# Nanobody substitutions against an Azospirillum acyltransferase

The target is a lysophospholipid acyltransferase family protein from Azospirillum.

Target sequence: MTTLFRILRLAVVQPLARMAGRLEVHGRHHLPPDGGCIVACNHTGWVDPLWLGLAVGGDRVHFLAKRELFAPAPVGALLRRCHVVPIDRQRPGADSLRACRRLLAEGKVLLLFPGGTRSTGAVAFKRGAATLAAMAGVPIVPARYSGPAGLSAAHLLRRPAVRVVFGPPIAPAPAAGRDDDGRRAVRAVTDRLAAAVDALAEG

Starting nanobody, numbered sequentially along the chain: EVQLVESGGGLVQAGGSLRLSCVASGITISSHYMAWYRQPPGNERDWVATIYGSSTYYADSVKGRFTVSRDNAKNTLYLQMNSLEPEDTATYYCWDYKHRIWGQGTLVTVSS

Backbone model:
Amino acid sequence: MTTLFRILRLAVVQPLARMAGRLEVHGRHHLPPDGGCIVACNHTGWVDPLWLGLAVGGDRVHFLAKRELFAPAPVGALLRRCHVVPIDRQRPGADSLRACRRLLAEGKVLLLFPGGTRSTGAVAFKRGAATLAAMAGVPIVPARYSGPAGLSAAHLLRRPAVRVVFGPPIAPAPAAGRDDDGRRAVRAVTDRLAAAVDALAEG
Amino acid sequence: EVQLVESGGGLVQAGGSLRLSCVASGITISSHYMAWYRQPPGNERDWVATIYGSSTYYADSVKGRFTVSRDNAKNTLYLQMNSLEPEDTATYYCWDYKHRIWGQGTLVTVSS
Repeated sequence: MTTLFRILRLAVVQPLARMAGRLEVHGRHHLPPDGGCIVACNHTGWVDPLWLGLAVGGDRVHFLAKRELFAPAPVGALLRRCHVVPIDRQRPGADSLRACRRLLAEGKVLLLFPGGTRSTGAVAFKRGAATLAAMAGVPIVPARYSGPAGLSAAHLLRRPAVRVVFGPPIAPAPAAGRDDDGRRAVRAVTDRLAAAVDALAEG
Repeated sequence: EVQLVESGGGLVQAGGSLRLSCVASGITISSHYMAWYRQPPGNERDWVATIYGSSTYYADSVKGRFTVSRDNAKNTLYLQMNSLEPEDTATYYCWDYKHRIWGQGTLVTVSS
């Protein structure tokens, strides 16, 4: 269940991260302690989920990764124990959305990167976050990551500053039908989320 | 049925005070993570204040003027608003994160 995730977080990830950087977390009070939420963050590199997971803290945070990474059985089992949820690249299928919705209903925190450093999923994740929030009835907490894009041995010497800022939760769009009003509500939340993440850059 | 009902809004002159109430029914809100939001005319909902246990947090624009509190015996969340400014004009909503519910809102109008 979450025992391996807790052990890895406390015994491996957290000590190594503290050796490789100085984590500053601001606005952590914007993260509801229960009831589930989506954390939506800008994306700069490979290590963003690592630092964001540490900034969220505890055992509630869950991540998305490509389904192909789960194909070798031992790797797939490890990823699931690390709270990584597989997503289908061709389309986020009903199964992926249902799994995310269930996690949110269980009070978990789902970490999303609507803009992505790779850009290939940027538009989909922007609207996907607002859509999923509306479906699950949970807020979206905007977040900003400022720090290195990757890990290097030089970080053990320099210990660069790593800053994670959480902003006030954005209310989900009302559960909307398939009409234009529902689509407009999701778009409005998506636009507000994008603006909120950008505004956290200096705040 | 589970619901939150805000009250206490109204028209007040700049510099005045109001106390908003949010009464919960169908649930017990003691120690819940709850918040006040406000929606100015023609704008989106903005965060105002959060309460969790004994901890309170405020948006910079209201810090020092507004106080959030909770009376567990009455199952009620309060927002004391002092030194009101015309910019505080908005519909105010309370929110219970655990049950994912909002109140219907109460309008506050601050005239200059």

All structures here are computed, and every binding outcome is a prediction drawn from a modeled interface rather than a measurement.

## 1. Tyr52Ile/Tyr97Ile

Tyr52Ile/Tyr97Ile is predicted to bind worse than the starting nanobody, which serves as the reference. In the reference, binder Tyr52 in CDR2 rests against target Pro33, while binder Tyr97 in CDR3 touches target Pro32, Pro139 and Pro169. Isoleucine is hydrophobic but lacks the flat aromatic face that often pairs well with proline. The design cannot be placed reliably on the target, so neither substitution can be singled out.

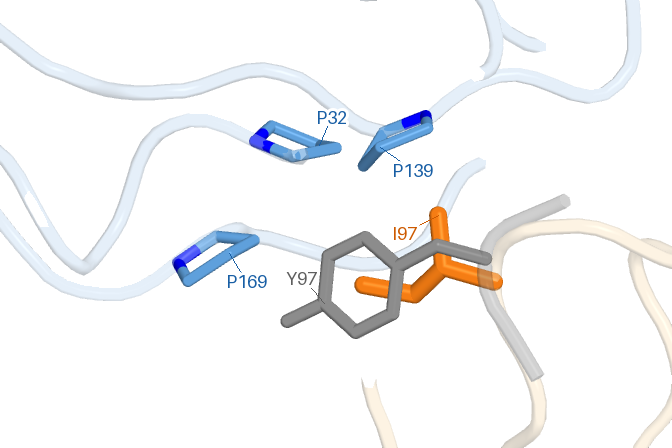
Tyr97Ile beside target Pro32, Pro139 and Pro169, with the old side chain in gray, the new one in orange and target residues in blue. Dashes in these pictures mark polar contacts in a single prediction; some don't hold up in repeat predictions, and the text doesn't count them.

## 2. Tyr33Phe/Tyr97Asn/Lys98Arg

With Tyr33Phe/Tyr97Asn/Lys98Arg, predicted affinity decreases sharply. Binder Tyr33 in CDR1 hydrogen-bonds to the backbone of target His29 and lies against Pro32 and Pro33. Phenylalanine keeps the ring but has no hydroxyl for that bond. In CDR3, asparagine replaces a large ring with a small amide, and arginine enlarges the charged group beside target Asp34. The binding geometry is uncertain, and the three effects cannot be separated.

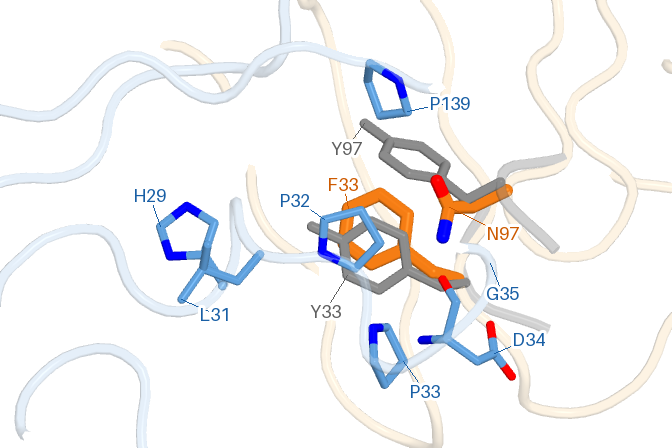
Tyr33Phe and Tyr97Asn laid onto the reference pose, near target His29, Pro32, Pro33 and Pro139.

## 3. Tyr52Ile/Tyr57Ser

Tyr52Ile/Tyr57Ser scores far below the reference. Two binder rings in CDR2 disappear together: Tyr52, which meets target Pro33, and Tyr57, which meets target His29. Serine is probably too short to cover the histidine as tyrosine does, although the model offers no dependable placement to confirm this.

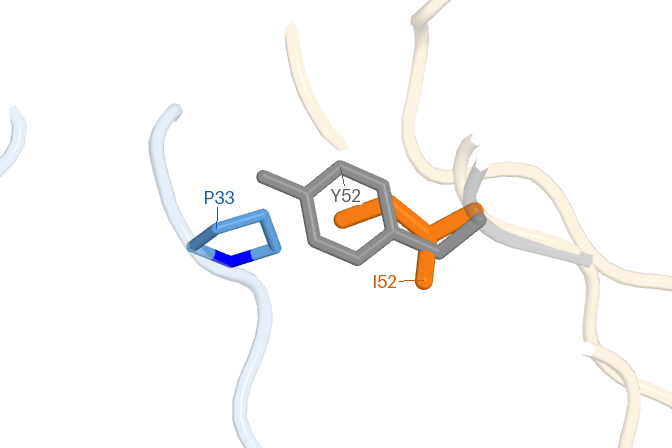
Tyr52Ile overlaid on the reference pose, next to target Pro33.

## 4. Tyr33Phe/Lys98Gly

Tyr33Phe/Lys98Gly is predicted to diminish binding greatly. The binder again gives up the hydroxyl that bonds to target His29, and it also loses the side chain that touches target Asp34. Either loss could matter, and the new contacts remain unresolved.

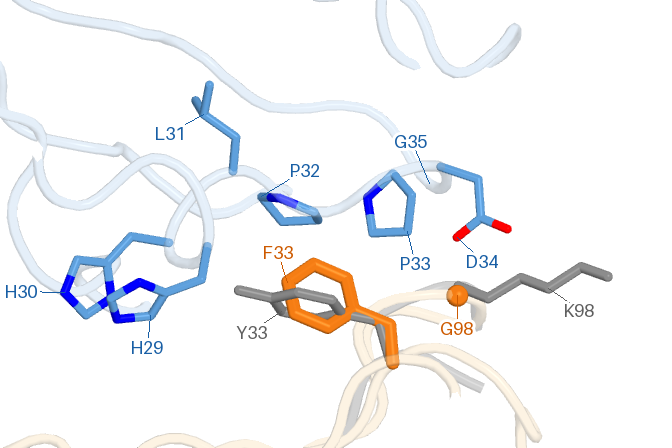
Tyr33Phe and Lys98Gly superimposed on the reference pose, along target His29 through Gly35.

## 5. Lys98Gly

Lys98Gly alone is predicted to bind much worse, so the starting nanobody remains the reference. The design has no well-defined pose, but it shows that this one substitution is enough for a large drop. Binder Lys98 plausibly matters because it puts a positive charge beside acidic target Asp34. Glycine may also make CDR3 too flexible.

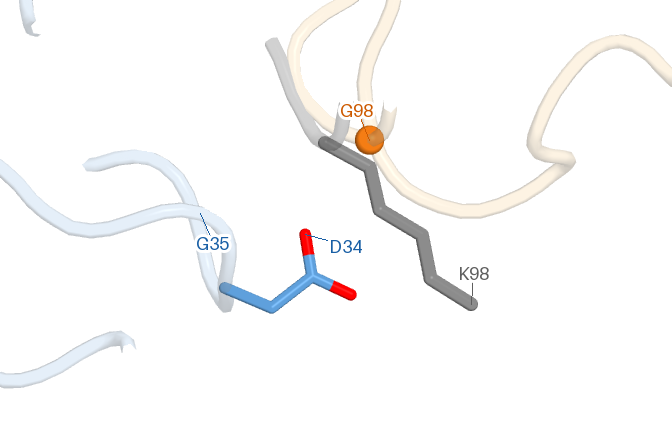
Lys98Gly laid onto the reference pose, beside target Asp34 and Gly35.

## 6. Tyr52Leu/Tyr97Phe/Lys98Arg

Predicted affinity decreases steeply for Tyr52Leu/Tyr97Phe/Lys98Arg. The substitutions look mild: leucine could still offer a nonpolar surface to target Pro33, phenylalanine a ring to Pro32, Pro139 and Pro169, and arginine a positive charge to Asp34. No trustworthy arrangement emerges, however, so contacts do not explain the result. Both designs containing Lys98Arg fare poorly, but neither isolates it.

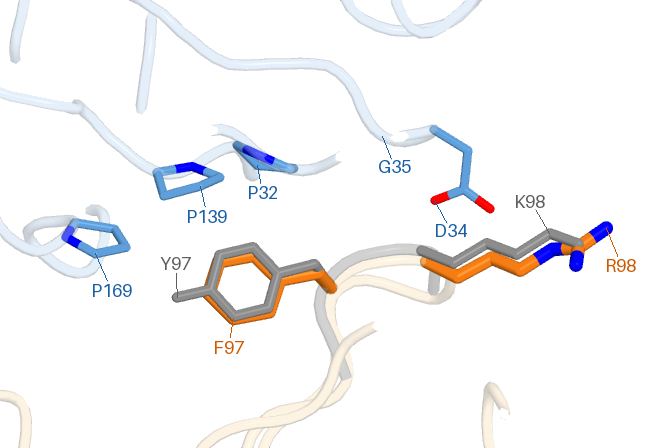
Tyr97Phe and Lys98Arg with target Pro32, Asp34, Gly35, Pro139 and Pro169.

## 7. Tyr52Phe/Tyr97Pro/Arg100Asn

Tyr52Phe/Tyr97Pro/Arg100Asn scores above the reference and takes its place. Binder Phe52 keeps the contact with target Pro33, while Pro97 retains target Pro32 but no longer reaches Pro139 or Pro169. Further along CDR3, the old Arg100 hydrogen-bonds to the backbone of target Gly35, Leu104, Ala105 and Ala136 and leans on Gly137 and Val138. The new Asn100 only grazes Ala136, Gly137 and Val138.

These thinner contacts do not account for the gain. Smaller CDR3 side chains may let the nanobody settle more comfortably, but no single substitution can take the credit.

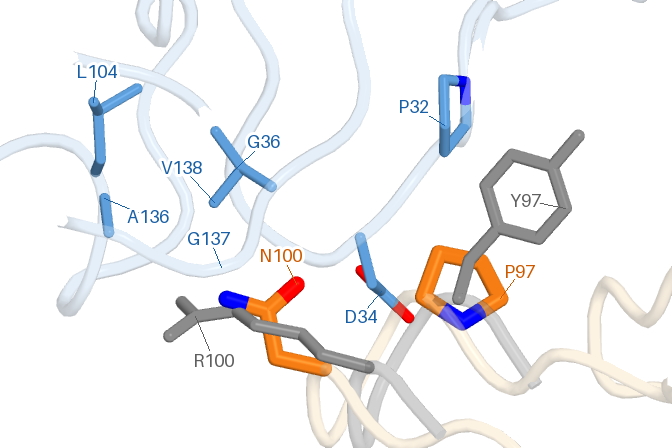
Arg100Asn and Tyr97Pro among target residues including Pro32, Leu104, Ala136, Gly137 and Val138.

## 8. Phe52Tyr/Pro97Asn

Phe52Tyr/Pro97Asn is predicted to boost binding, and both substitutions are carried forward with Asn100. The restored binder Tyr52 meets target Pro33 just as phenylalanine does. Binder Asn97 keeps the contact with target Pro32 and also reaches Asp34, forming a hydrogen bond to its backbone that proline cannot make. This bond may contribute, though the two substitutions are not tested separately. Elsewhere, framework Glu44 of the binder loses touch with target Arg192.

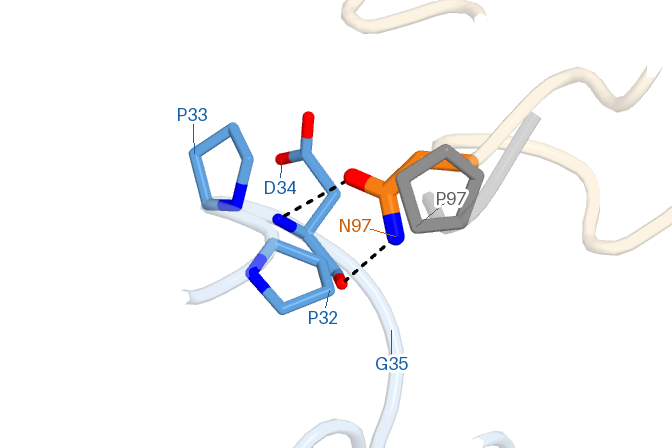
Pro97Asn beside target Pro32, Pro33, Asp34 and Gly35.

## 9. Tyr33Ser/Tyr57Lys

Tyr33Ser/Tyr57Lys scores far below the new reference. Binder Ser33 still touches target Pro33 and now hydrogen-bonds with Asp34, but it loses the tyrosine's bond to His29 and its contact with Pro32. Binder Lys57 stays against target His29, with a flexible chain in place of a ring.

The nanobody also shifts. Among other changes, binder Tyr37 loses its hydrogen bond to the backbone of target Pro169, and binder Trp95 leaves target Pro32. Added contacts, such as binder Trp47 with target Pro169, apparently do not compensate.

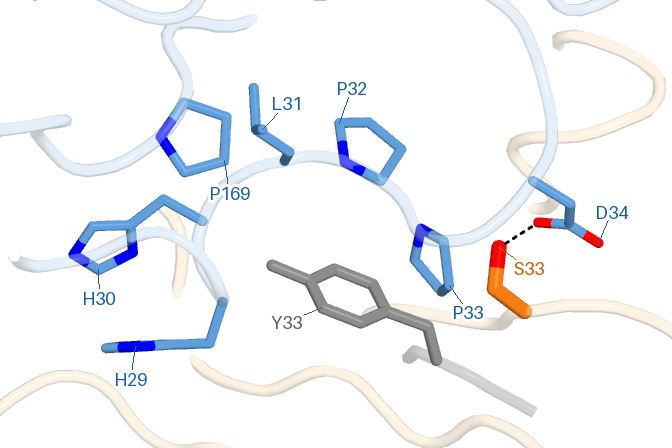
Tyr33Ser with target His29 through Asp34 and Pro169.

## 10. Asn97Tyr/Lys98Asn/Arg100 in place of Asn100

Asn97Tyr/Lys98Asn/Asn100Arg is predicted to bind much worse. It replaces binder Asn97 and Asn100, which in the reference hydrogen-bond to the backbone of target Asp34 and Gly137, respectively. The bulky starting residues return, and binder position 98 loses its charge beside Asp34. Crowding and charge loss are both plausible causes, but the pose is too uncertain to distinguish them.

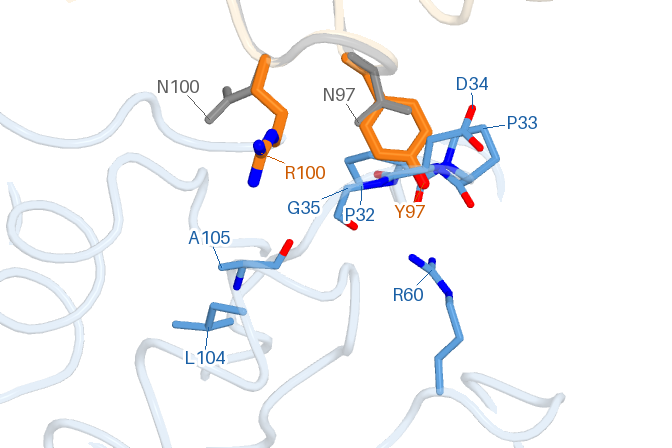
Asn97Tyr and Asn100Arg overlaid on the reference pose, with target Pro32 through Gly35, Arg60, Leu104 and Ala105.

## 11. Asn97Val

With Asn97Val, predicted affinity increases, and this design becomes the reference. Binder Val97 gives up the hydrogen bond to target Asp34 and instead touches both Pro32 and Pro139. A compact nonpolar side chain seems to suit these prolines better than an amide does.

The pose moves as well, so the benefit may be spread across the interface. Binder Glu44, Trp47 and Trp95 gain contacts with target Arg192, His29 and Pro169, respectively. The losses include the salt bridge from binder Asp46 to target Arg192.

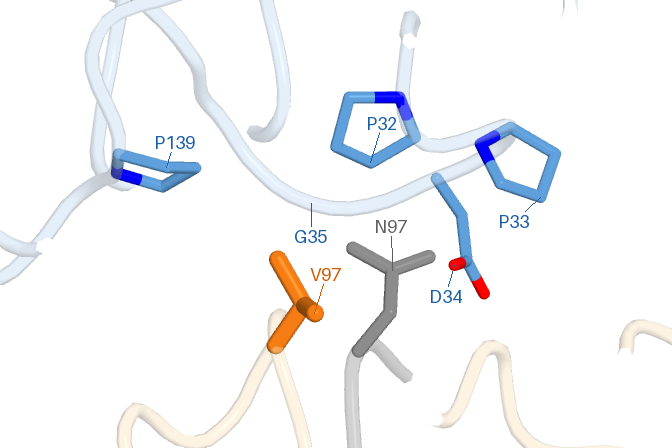
Asn97Val near target Pro32 through Gly35 and Pro139.

## 12. Tyr57Phe

Tyr57Phe leaves predicted affinity essentially unchanged, and the reference keeps its tyrosine. Either ring sits against target His29, which suggests that the hydroxyl at this CDR2 position adds little.

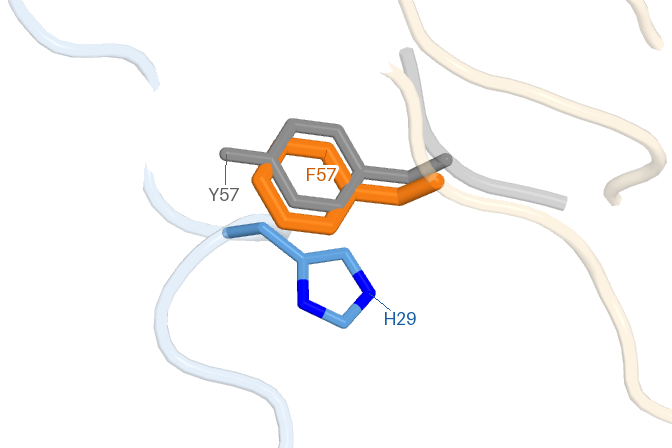
Tyr57Phe next to target His29.

## 13. Tyr33Val/Tyr52His

Tyr33Val/Tyr52His is predicted to diminish binding severely. In the current reference, binder Tyr33 hydrogen-bonds to the backbone of both target His29 and His30 while covering Pro32 and Pro33. Valine has neither the reach nor the hydroxyl for this role, and histidine offers target Pro33 a smaller, more polar ring. Without a reliable model of the complex, these explanations remain inferences.

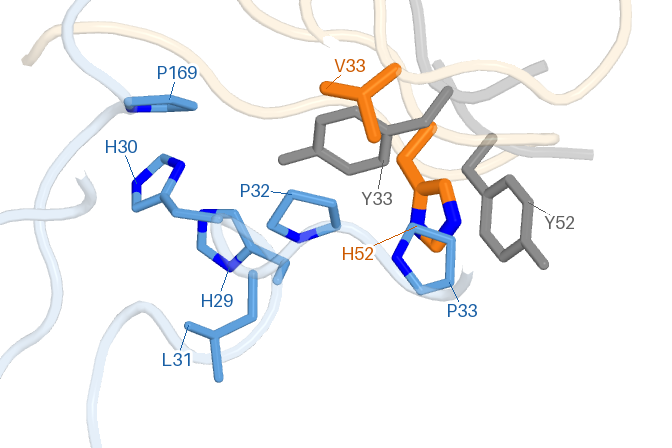
Tyr33Val and Tyr52His with target His29 through Pro33 and Pro169.

## 14. Tyr52Lys/Val97Tyr

The Tyr52Lys/Val97Tyr design scores far below the reference. Binder Lys52 still reaches target Pro33, but without an aromatic face. Binder Tyr97, though larger than valine, keeps only target Pro32 and loses Pro139. Neighboring Lys98 loses its salt bridge to target Asp34 and its contact with Gly35, while binder Trp47 parts from target His29. The larger ring may disturb CDR3, although Lys52 could share the responsibility.

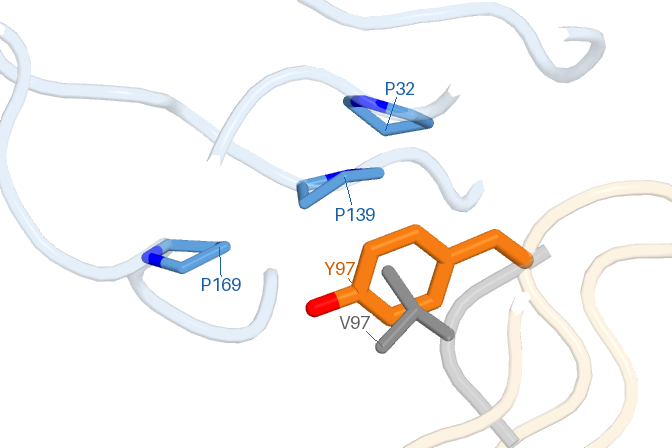
Val97Tyr beside target Pro32, Pro139 and Pro169.

## 15. Tyr33Arg

Tyr33Arg brings a large decrease in predicted affinity. Arginine can donate hydrogen bonds, but its flexible, charged side chain probably cannot both cover target Pro32 and Pro33 and engage the backbone of His29 and His30 as tyrosine does. Its own contacts cannot be assigned with confidence.

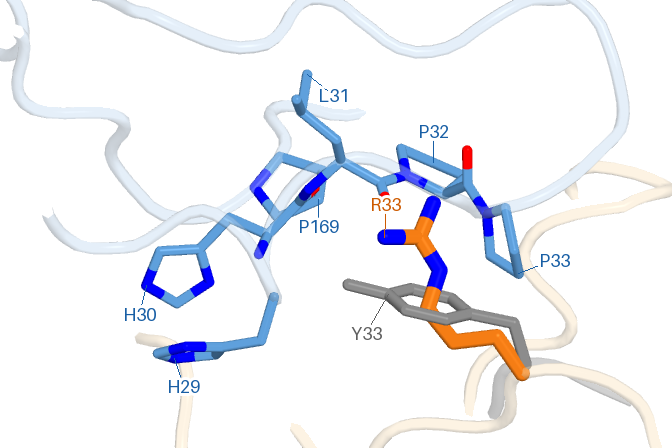
Tyr33Arg superimposed on the reference pose, with target His29 through Pro33 and Pro169.

## The best design

Design 11 is the best overall. It differs from the starting nanobody by Tyr97Val/Arg100Asn, is predicted to bind far better, and has a confidently modeled interface.

Final sequence: EVQLVESGGGLVQAGGSLRLSCVASGITISSHYMAWYRQPPGNERDWVATIYGSSTYYADSVKGRFTVSRDNAKNTLYLQMNSLEPEDTATYYCWDVKHNIWGQGTLVTVSS

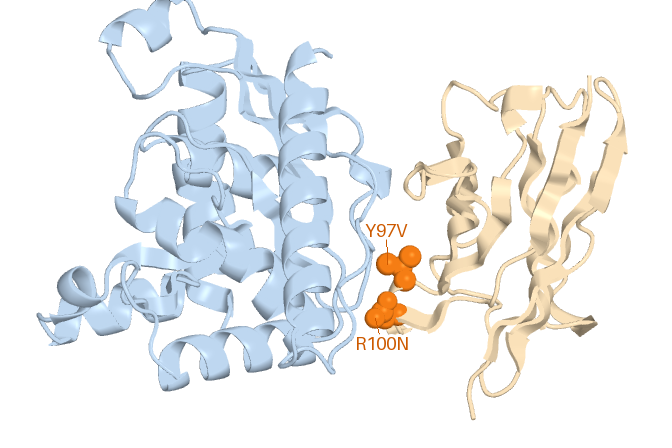
The whole final complex, with the target in pale blue, the binder in pale orange and the Tyr97Val/Arg100Asn side chains as orange spheres.

## What this target wants from a binder

The predictions favor aromatic side chains against the target's prolines and histidines. Binder Tyr33 combines a ring on target Pro32 and Pro33 with hydrogen bonds to the backbone of His29 and His30. Every design replacing it scores far lower, although only arginine is tested alone. The favored designs carry tyrosine or phenylalanine at binder position 52, against target Pro33, and either ring serves at position 57, against target His29.

In CDR3, the predictions favor compact valine at 97, touching target Pro32 and Pro139, and lysine at 98, forming a salt bridge with target Asp34. Binder Asn100, which ends up against target Pro172, is present in every improved design, but its own contribution is never isolated.

Several untested binder residues complete the modeled interface. Tyr37 bonds to the backbone of target Pro169, and Glu44 pairs with target Arg192. Trp47 covers target His29, His30 and Pro168, Trp95 meets target Pro139, Pro169 and Ala171, and Trp102 also touches Ala171.

The predictions argue against replacing binder Tyr33 or cutting Lys98 back to glycine. On the weaker evidence of combined substitutions, they also disfavor stripping the rings from CDR2 or returning a bulky aromatic residue to position 97.